Interviewer: What surface of the target does the binder cover?

Designer: Two helical stretches and their adjoining loops, mixing hydrophobic side chains with glutamates and glutamines. The target is a bacterial DUF721 domain-containing protein, and the binder is an antibody Fv. Every structure and binding outcome here is computed, not measured.

Interviewer: The target sequence is: MTTSLADLLKNRAPAEPPEIAVIKEFVRTHYDAPCRVTVQTRLIVIQVSSAALAGSLRMRLHELQQQIGSERRLAIRIS

The starting binder is: VH: QVQLQQSGPGLVKPSGTLSLTCAVSGASIISGYGWSWVRQSPGRGLEWIGGIYLGGRTYYSPSLKSRVTMSVDQPKNQFSLHLTSVTAADTAVYYCARLTLQISYWGQGTLVTVSS VL: DIQLTQSPSSLSVSVGDRVTITCRASQAIGLFLAWYQQKPGKAPKLLLYAASYLQSGVPSRFSGSGSGTDFTLTISSLQPEDFATYYCQHSSLPTFFGGGTKVEIK

Predicted structure:
């Protein structure tokens, strides 16, 4: 019947930015790994937990950048 | 407001070269990306031909890459399509477009007929 | 090359119906999938991108779901202006389109 207040707030909350969603799914699909993605003024920073993953992702970063088409450059950080 | 305006002949003889130009207003081609050509025919539906992306790098449809080139005229802010050795199978409505993850702007379309 | 297979190729439906159109990719494409609507004589119009993100100005009765290889476009309650042909697109380089699904009045 009526939508709860919690449902209304949930329905009005901003969705995860699409750039972040496609990056996370790209890393999960190709490397079966999680990552953290943060948006900065001129960068999108992809944080991964291993140097091996960082190296592999760096080799495909241009491909990913082209597919996203964002004004922000992609950067990788090991954490 | 970004607008894409197409120009070029609508009739091309077999074995000739199909050439179309897209004039862009409201955005700079060289500072953007995703500047593409797409065609549509009853037999093939929508078919992406190619596009100009970051750093001016071009990408072409695998099925057309041997016959297609694209170029940018920076002073005029235009990009162009050239498709060589055309046959009746290349008869289609041709669109220029800006296609990125979130952006989809299209020109008005040009019917190009390949006929004697 | 990636092939996109849409199902069904055509639908005969009534105003108010729930419409479901599927798109299957020949290999996993993550979330790089868009949905377009096209009416005769017009250029395609982007409805959804990144599988489920609604384009500005598109009514909320349109929704998308899926990841990987299987994707769905849903129209929750069809309106008269929704009779059109719908295309999925693998928004990659190179780019590929599905064969289309024509949604027509019953």
């Amino acid at each position: 019947m009526t939508t709860s207040l919690a449902d209304l707030l949930k329905n009005r909350a901003p969705a995860e930015p699409p750039e972040i969603a496609v990056i996370k799914e790209f890393v999960r699909t190709h490397y079966d790994a999680p990552c953290r993605v943060t948006v900065q003024t001129r960068l999108i920073v992809i944080q991964v937990s291993s140097a091996a993953l960082a190296g592999s992702l760096r080799m495909r970063l241009h491909e990913l950048q082209q597919q996203i088409g964002s004004e922000r450059r992609l950067a990788i950080r090991i954490s | 407001q970004v607008q894409l305006q197409q120009s070029g002949p609508g009739l091309v003889k077999p074995s000739g070269t199909l050439s179309l130009t897209c004039a862009v207003s409201g955005a700079s081609i060289i500072s953007g990306y995703g500047w593409s050509w797409v065609r549509q025919s009853p037999g093939r539906g929508l078919e992406w031909i190619g596009g100009i992306y970051l750093g001016g790098r071009t990408y072409y449809s695998p099925s057309l890459k041997s016959r297609v080139t694209m170029s940018v005229d920076q002073p005029k802010n235009q990009f162009s399509l050239h498709l060589t050795s055309v046959t009746a199978a290349d008869t289609a409505v041709y669109y220029c477009a800006r296609l990125t993850l979130q952006i989809s702007y299209w020109g008005q379309g040009t019917l190009v007929t390949v006929s004697s | 090359d990636i092939q996109l297979t849409q199902s069904p190729s055509s639908l005969s439906v009534s105003v108010g119906d729930r419409v479901t159109i599927t798109c299957r990719a020949s290999q996993a494409i993550g979330l790089f999938l868009a949905w377009y609507q096209q009416k005769p004589g017009k250029a395609p119009k982007l409805l959804l991108y990144a599988a489920s993100y609604l384009q500005s100005g598109v009514p909320s009765r349109f929704s998308g779901s899926g990841s990987g290889t299987d994707f769905t476009l849903t129209i929750s309650s069809l309106q008269p202006e929704d009779f059109a042909t719908y295309y999925c697109q693998h928004s990659s380089l190179p780019t590929f389109f599905g064969g289309g699904t024509k949604v027509e009045i019953k």

Numbering runs sequentially along each chain. H: and L: mark the binder's heavy and light chains, and target residues have no prefix.

Take H:G32E/H:Q102K. H:G32 has no lasting target contact, while H:Q102, in CDR-H3, rests against P18 and hydrogen-bonds to E19. Does binding survive intact?

Designer: Yes, and it is predicted to improve, making this the best design so far. H:K102 forms a salt bridge with E19, while H:E32 makes no stable contact. The charge pairing probably helps, though neither substitution appears alone.

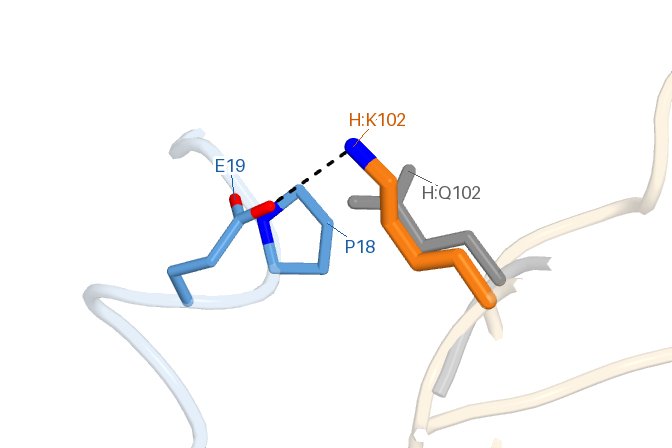
H:Q102K beside P18 and E19, with the old side chain gray, the new one orange and target residues blue. Dashes in these pictures mark polar contacts in a single prediction; the text follows the consensus of the predictions, so the two can differ.

Interviewer: Building on that, consider H:L54S/H:L101H/L:Y53T/L:S92D. H:L54's backbone hydrogen-bonds to Q66, H:L101 contacts V22 and I68, L:Y53 covers E16 through P18 and A21, and L:S92 grazes Q67. Is binding reduced?

Designer: Yes, sharply in the prediction, with no reliable bound arrangement. Polar replacements for leucine and the loss of an aromatic ring may both cost hydrophobic contact.

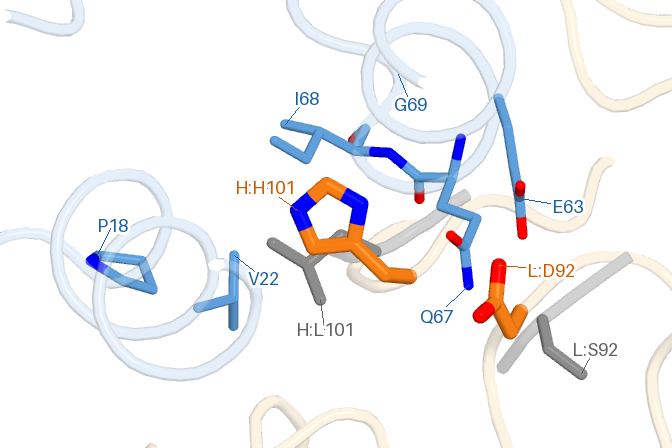
H:L101H and L:S92D overlaid on the earlier pose, near V22, E63, Q67 and I68.

Interviewer: In CDR-L1, L:A28 and L:G30 brush T29, L:L31 lies against A21, V22 and E25, and L:F32 nestles among V22, F26, L64, Q67 and I68. How would L:A28G/L:G30A/L:L31F/L:F32W change engagement?

Designer: Modelled engagement weakens greatly, and the placement becomes uncertain. Larger rings might crowd this hydrophobic patch, but the glycine changes could also reshape the loop.

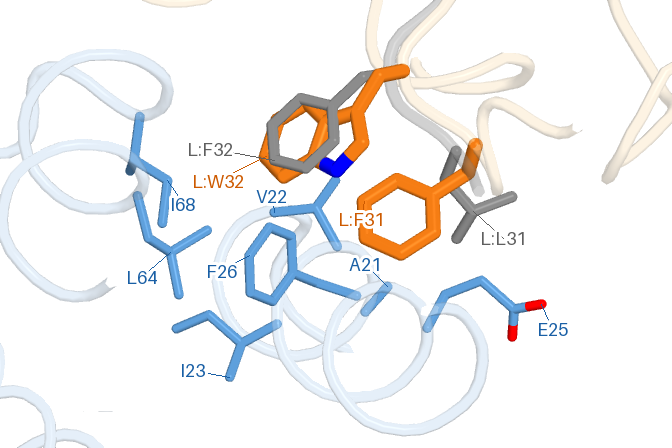
L:F32W and L:L31F overlaid on the earlier pose, near V22, E25, F26 and L64.

Interviewer: H:R57, in CDR-H2, hydrogen-bonds to H62, and H:K102 pairs with E19. Is binding impaired by H:R57T/H:K102Q?

Designer: Yes, heavily, by prediction. H:T57 only skims Q66. H:Q102 returns to P18 and its neutral hydrogen bond with E19, and L:S67 gains a hydrogen bond to E25. That apparently cannot replace the salt bridge and arginine contact together.

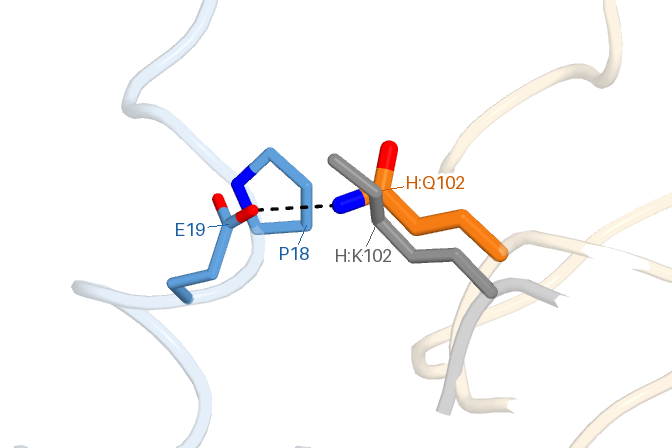
H:K102Q beside P18 and E19.

Interviewer: Does binding survive H:K102H/L:A28T/L:Y53K/L:S92K? This alters the E19 partner, the tyrosine over P18, and light contacts with T29 and Q67.

Designer: No, predicted binding falls steeply, without a dependable pose. Histidine is shorter than lysine and mostly neutral, and lysine lacks tyrosine's flat face. Either could contribute.

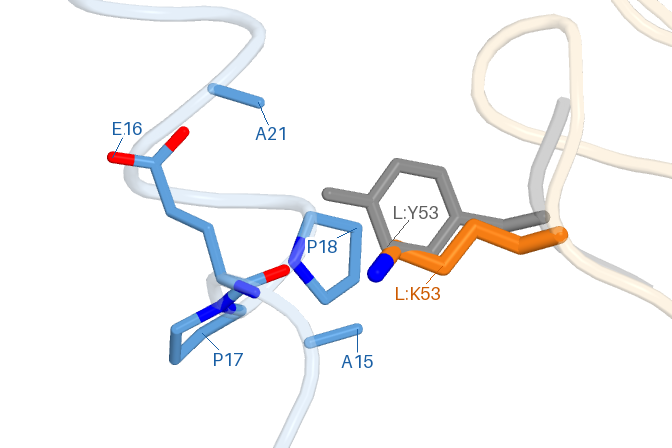
L:Y53K overlaid on the earlier pose, near E16, P17, P18 and A21.

Interviewer: H:Y33, in CDR-H1, lies against Q66 and G69 and hydrogen-bonds to the S70 backbone. H:L101 has a backbone hydrogen bond with I68. Does H:Y33L/H:L101I reduce binding?

Designer: Yes, the computed loss is large. H:L33 keeps Q66 and G69 but loses the S70 bond. H:I101 still contacts V22 and I68, while its backbone bond moves to Q67. These modest changes don't clearly explain the drop.

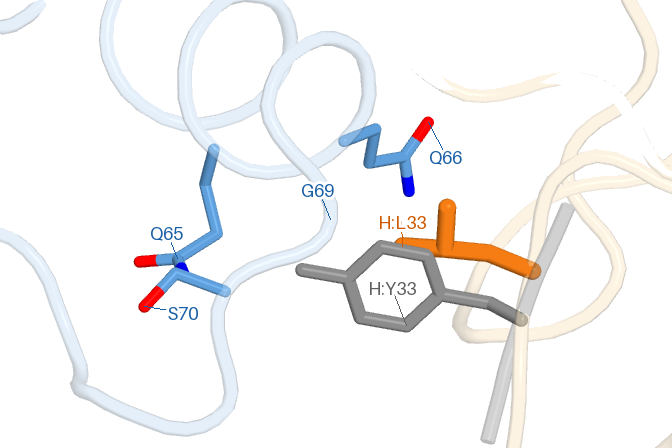
H:Y33L beside Q65, Q66, G69 and S70.

Interviewer: How would H:I30L/H:R57T/H:Y59K/H:K102Q change engagement? H:I30 has no regular contact, H:Y59 grazes H62 and Q66, and the others bond to H62 and E19.

Designer: It weakens severely in the model, leaving no trustworthy arrangement. The mutant repeats the earlier unfavorable H:R57T/H:K102Q pair, so the additions need not be responsible.

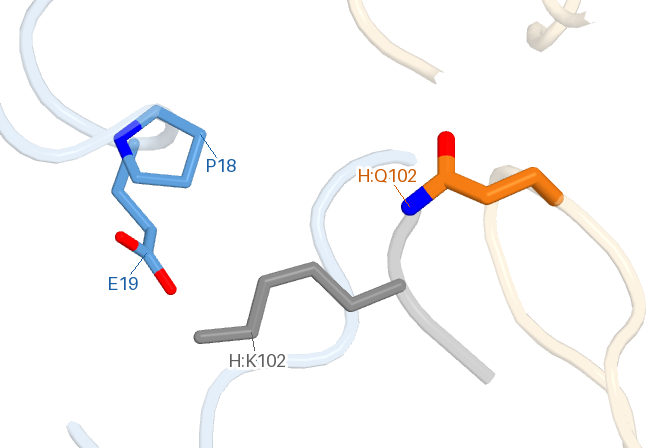
H:K102Q overlaid on the earlier pose, near P18 and E19.

Interviewer: H:T100, in CDR-H3, sits against G69. Is binding impaired by H:T100V alone?

Designer: Yes, predicted binding is far worse, and the pose is unresolved. Valine has nearly threonine's shape but no hydroxyl. That group might support the loop in this design, though the target contacts offer no explanation.

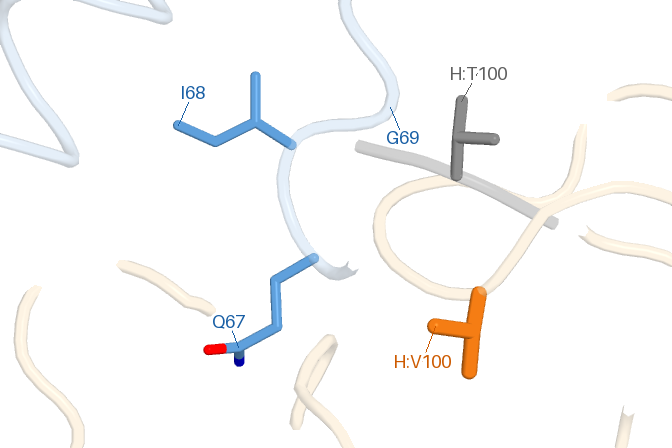
H:T100V overlaid on the earlier pose, near Q67, I68 and G69.

Interviewer: The framework residue L:Y49 leans on P18. Does binding survive L:Y49W?

Designer: No, it is expected to weaken greatly, with no convincing placement. Aromatic rings often suit proline, but tryptophan may be too bulky here, or the tyrosine hydroxyl may matter.

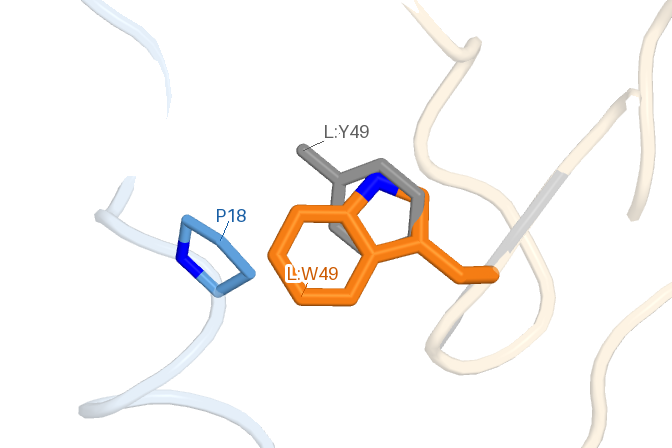
L:Y49W overlaid on the earlier pose, near P18.

Interviewer: Does H:Y33N/H:L54H/L:Y53R/L:L93S reduce binding? The original residues all touch Q66, except L:Y53 over P18.

Designer: Yes, drastically in the prediction, and no clear pose emerges. Polar groups replace aromatic or aliphatic ones against both helices, which plausibly costs packing, but the effects can't be separated.

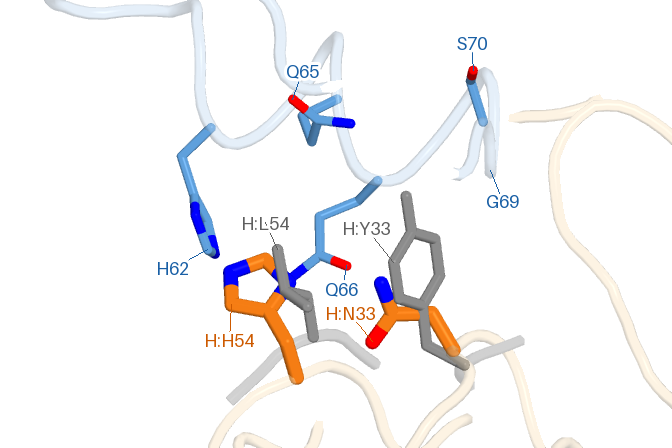
H:Y33N and H:L54H overlaid on the earlier pose, near H62, Q66, G69 and S70.

Interviewer: L:A50 brushes P18 and V22, and L:L93, in CDR-L3, contacts Q66. How would L:A50T/L:L93I change engagement?

Designer: Computed engagement drops a long way, with the position left uncertain. Both new residues branch close to the backbone, which might be awkward in these loops.

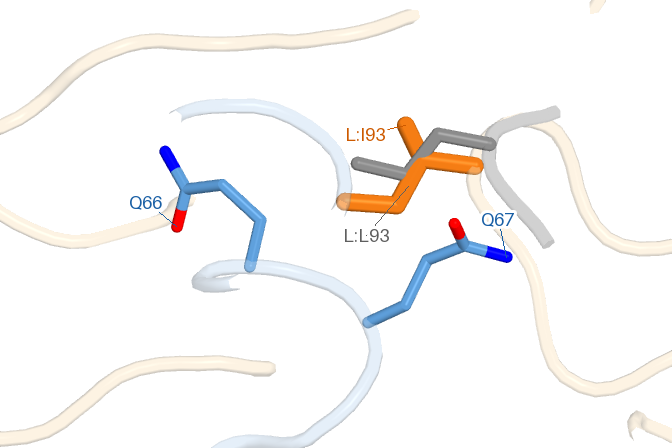
L:L93I overlaid on the earlier pose, near Q66 and Q67.

Interviewer: Is binding impaired by H:L101T alone, at the leucine touching V22 and I68?

Designer: Yes, strongly, according to the model, which finds no reliable pose. Threonine is shorter and more polar, so it probably cannot span those hydrophobic side chains, one from each helix.

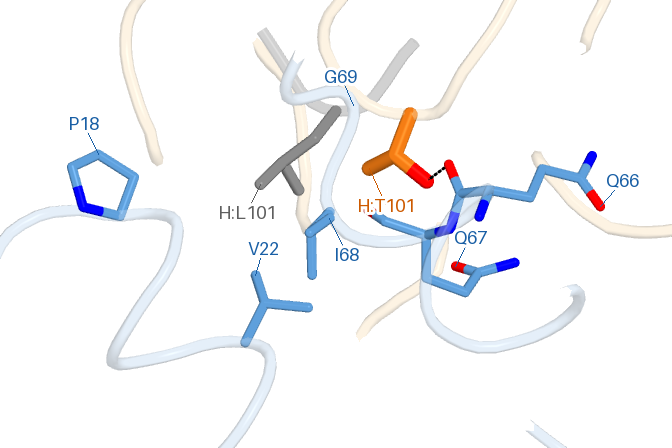
H:L101T beside V22, Q67, I68 and G69.

Interviewer: Does binding survive L:F32I, replacing the ring among V22, F26, L64, Q67 and I68?

Designer: No, the predicted weakening is large. L:I32 keeps V22 and Q67 but loses F26, L64 and I68. The H:L54 bond to Q66 and the H:K102 salt bridge also disappear. The ring seems to fill this patch and steady the wider interface, so hydrophobicity alone isn't enough.

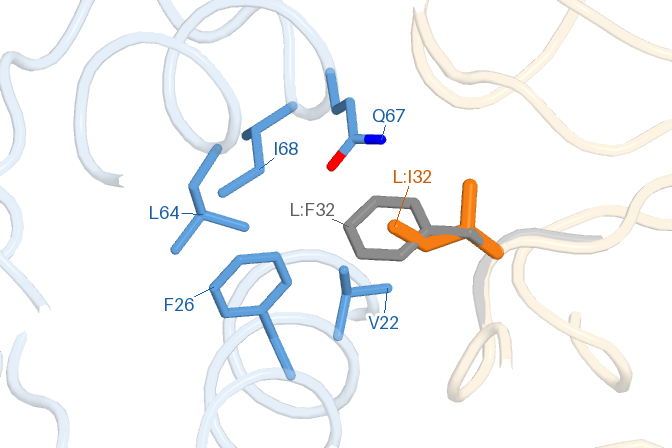
L:F32I beside V22, F26, L64, Q67 and I68.

Interviewer: Does H:Y33G reduce binding? It removes the side chain that meets Q66, G69 and the S70 backbone.

Designer: No, it increases predicted binding, and becomes the best design so far. H:G33 makes no lasting contact, so contacts don't explain the gain. Glycine may give the loop room or flexibility that the leucine and asparagine in earlier mutants would not.

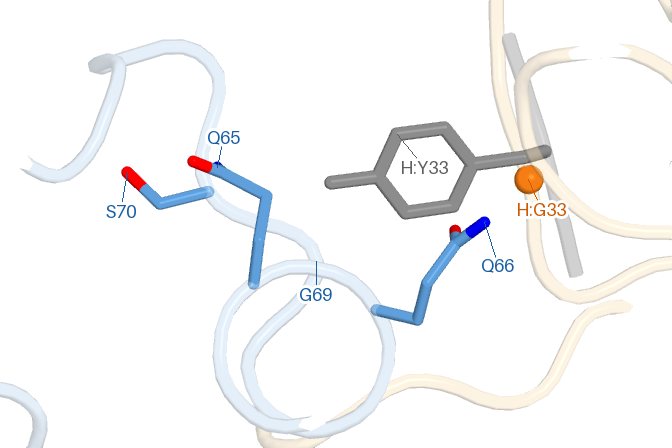
H:Y33G beside Q65, Q66, G69 and S70.

Interviewer: With that glycine kept, how would L:G30H/L:Y53L change engagement? L:G30 skims E25 and T29, while L:Y53 hydrogen-bonds to the E16 backbone and covers P17, P18 and A21.

Designer: It weakens greatly in the prediction, without a secure pose. Leucine offers neither ring nor hydroxyl, and histidine may not fit where glycine did.

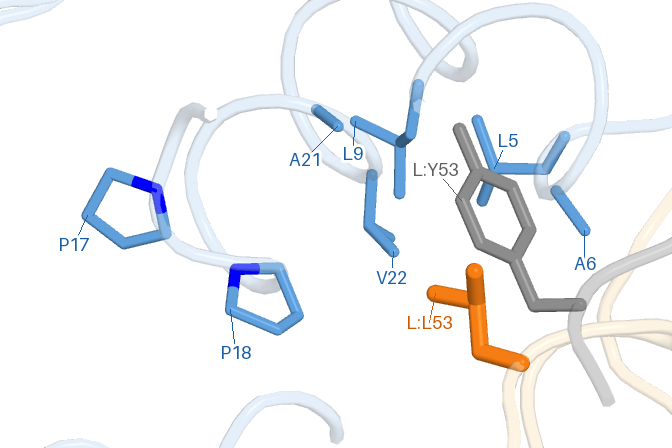
L:Y53L beside P17, P18, A21 and V22.

Interviewer: Is binding impaired by H:Y59N/L:L31D/L:F32Y/L:Y53N? H:Y59 grazes H62, L:L31 touches A21, V22 and E25, L:F32 fills the hydrophobic patch, and L:Y53 covers P18.

Designer: Yes, modelled binding is much poorer and the arrangement unclear. Aspartate could repel E25, and tyrosine could force a hydroxyl into nonpolar surroundings, though neither is isolated.

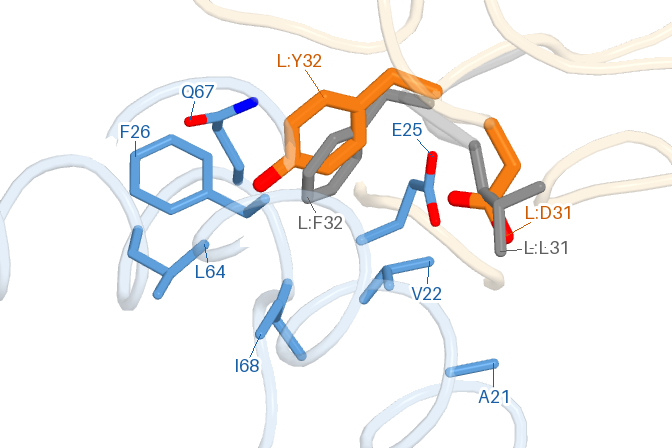
L:F32Y and L:L31D overlaid on the earlier pose, near V22, E25, F26 and L64.

Interviewer: Does binding survive H:S31T/H:T100V/H:I103T/L:P94L? Of the original residues, only H:T100 consistently touches the target, at G69.

Designer: Yes, and it is predicted to improve, giving a new best design so far. H:V100 keeps G69, H:T31 brushes S70, and H:T103 and L:L94 make no stable contact. Elsewhere, H:E32 gains a backbone hydrogen bond to S70, and L:S92 settles against E63 and Q67. The loops may have shifted. H:T100V fared badly alone, so its effect seems to depend on the accompanying substitutions or on H:G33.

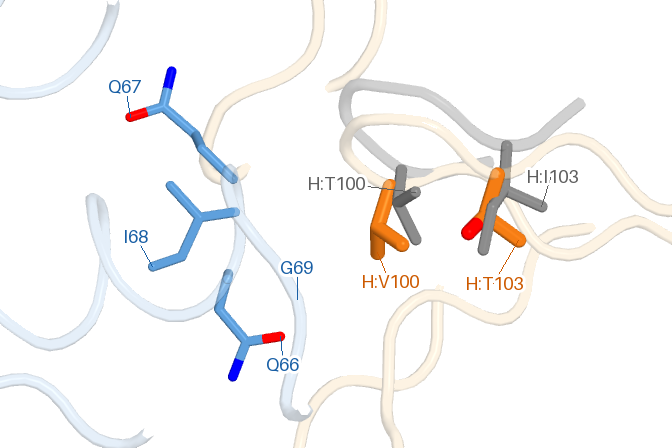
H:T100V and H:I103T beside Q66, Q67, I68 and G69.

Interviewer: From there, does H:E32P/H:L101M/L:A28G/L:Y53Q reduce binding? H:E32 bonds to S70, H:L101 contacts E19, V22 and I68, L:A28 grazes T29, and L:Y53 holds E16, P18 and A21.

Designer: Yes, by a wide computed margin. H:P32 loses the S70 bond, and L:Q53 retains only P18. H:M101 keeps leucine's contacts and adds P18, while L:G28 still grazes T29. The losses at H:32 and L:53 are the likelier causes.

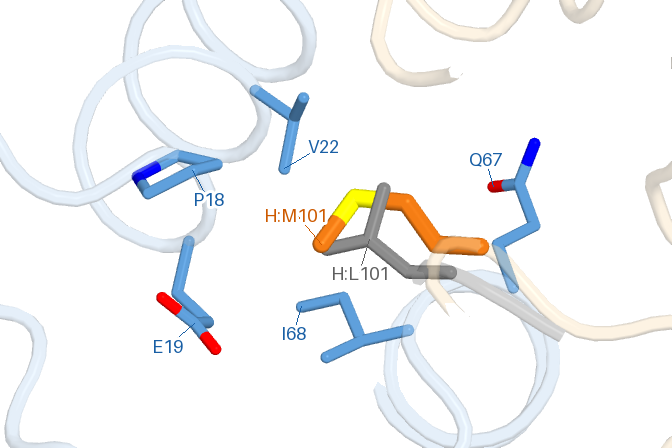
H:L101M beside P18, E19, V22, Q67 and I68.

Interviewer: Which design is best overall?

Designer: The one carrying H:S31T/H:G32E/H:Y33G/H:T100V/H:Q102K/H:I103T/L:P94L. It is predicted to bind far better than the start, with a confidently modelled interface.

Its sequence is: VH: QVQLQQSGPGLVKPSGTLSLTCAVSGASIITEGGWSWVRQSPGRGLEWIGGIYLGGRTYYSPSLKSRVTMSVDQPKNQFSLHLTSVTAADTAVYYCARLVLKTSYWGQGTLVTVSS VL: DIQLTQSPSSLSVSVGDRVTITCRASQAIGLFLAWYQQKPGKAPKLLLYAASYLQSGVPSRFSGSGSGTDFTLTISSLQPEDFATYYCQHSSLLTFFGGGTKVEIK

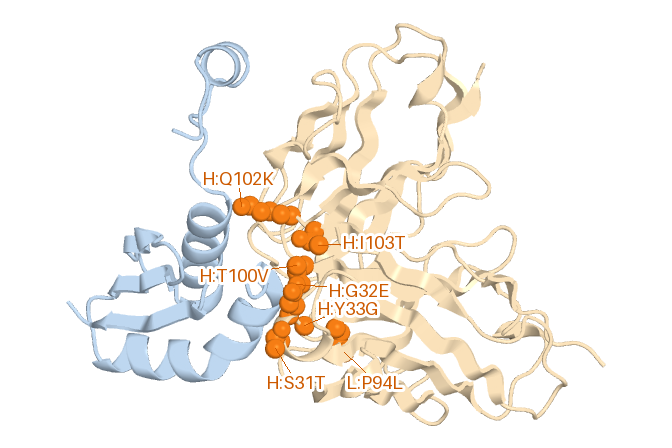
The final complex, with the target pale blue, the binder pale orange and side chains differing from the start as orange spheres.

Interviewer: What does this target want from a binder?

Designer: The predictions favor hydrophobic residues bridging its helices: phenylalanine at L:32 against V22, F26, L64 and I68, and leucine at H:101. They favor tyrosine at L:49 over P18. Single substitutions support those choices. Mixed mutants also point to lysine at H:102 for E19, tyrosine at L:53 for P18 and the E16 backbone, and leucine at L:31.

Along the other helix and its loop, they favor glycine at H:33, with backbone hydrogen bonds from H:E32 to S70, H:L54 to Q66, and H:L101 and L:S91 to Q67. They disfavor shrinking the central hydrophobic residues, making them polar or enlarging the aromatic rings, and they support valine at H:100 only alongside the other retained substitutions.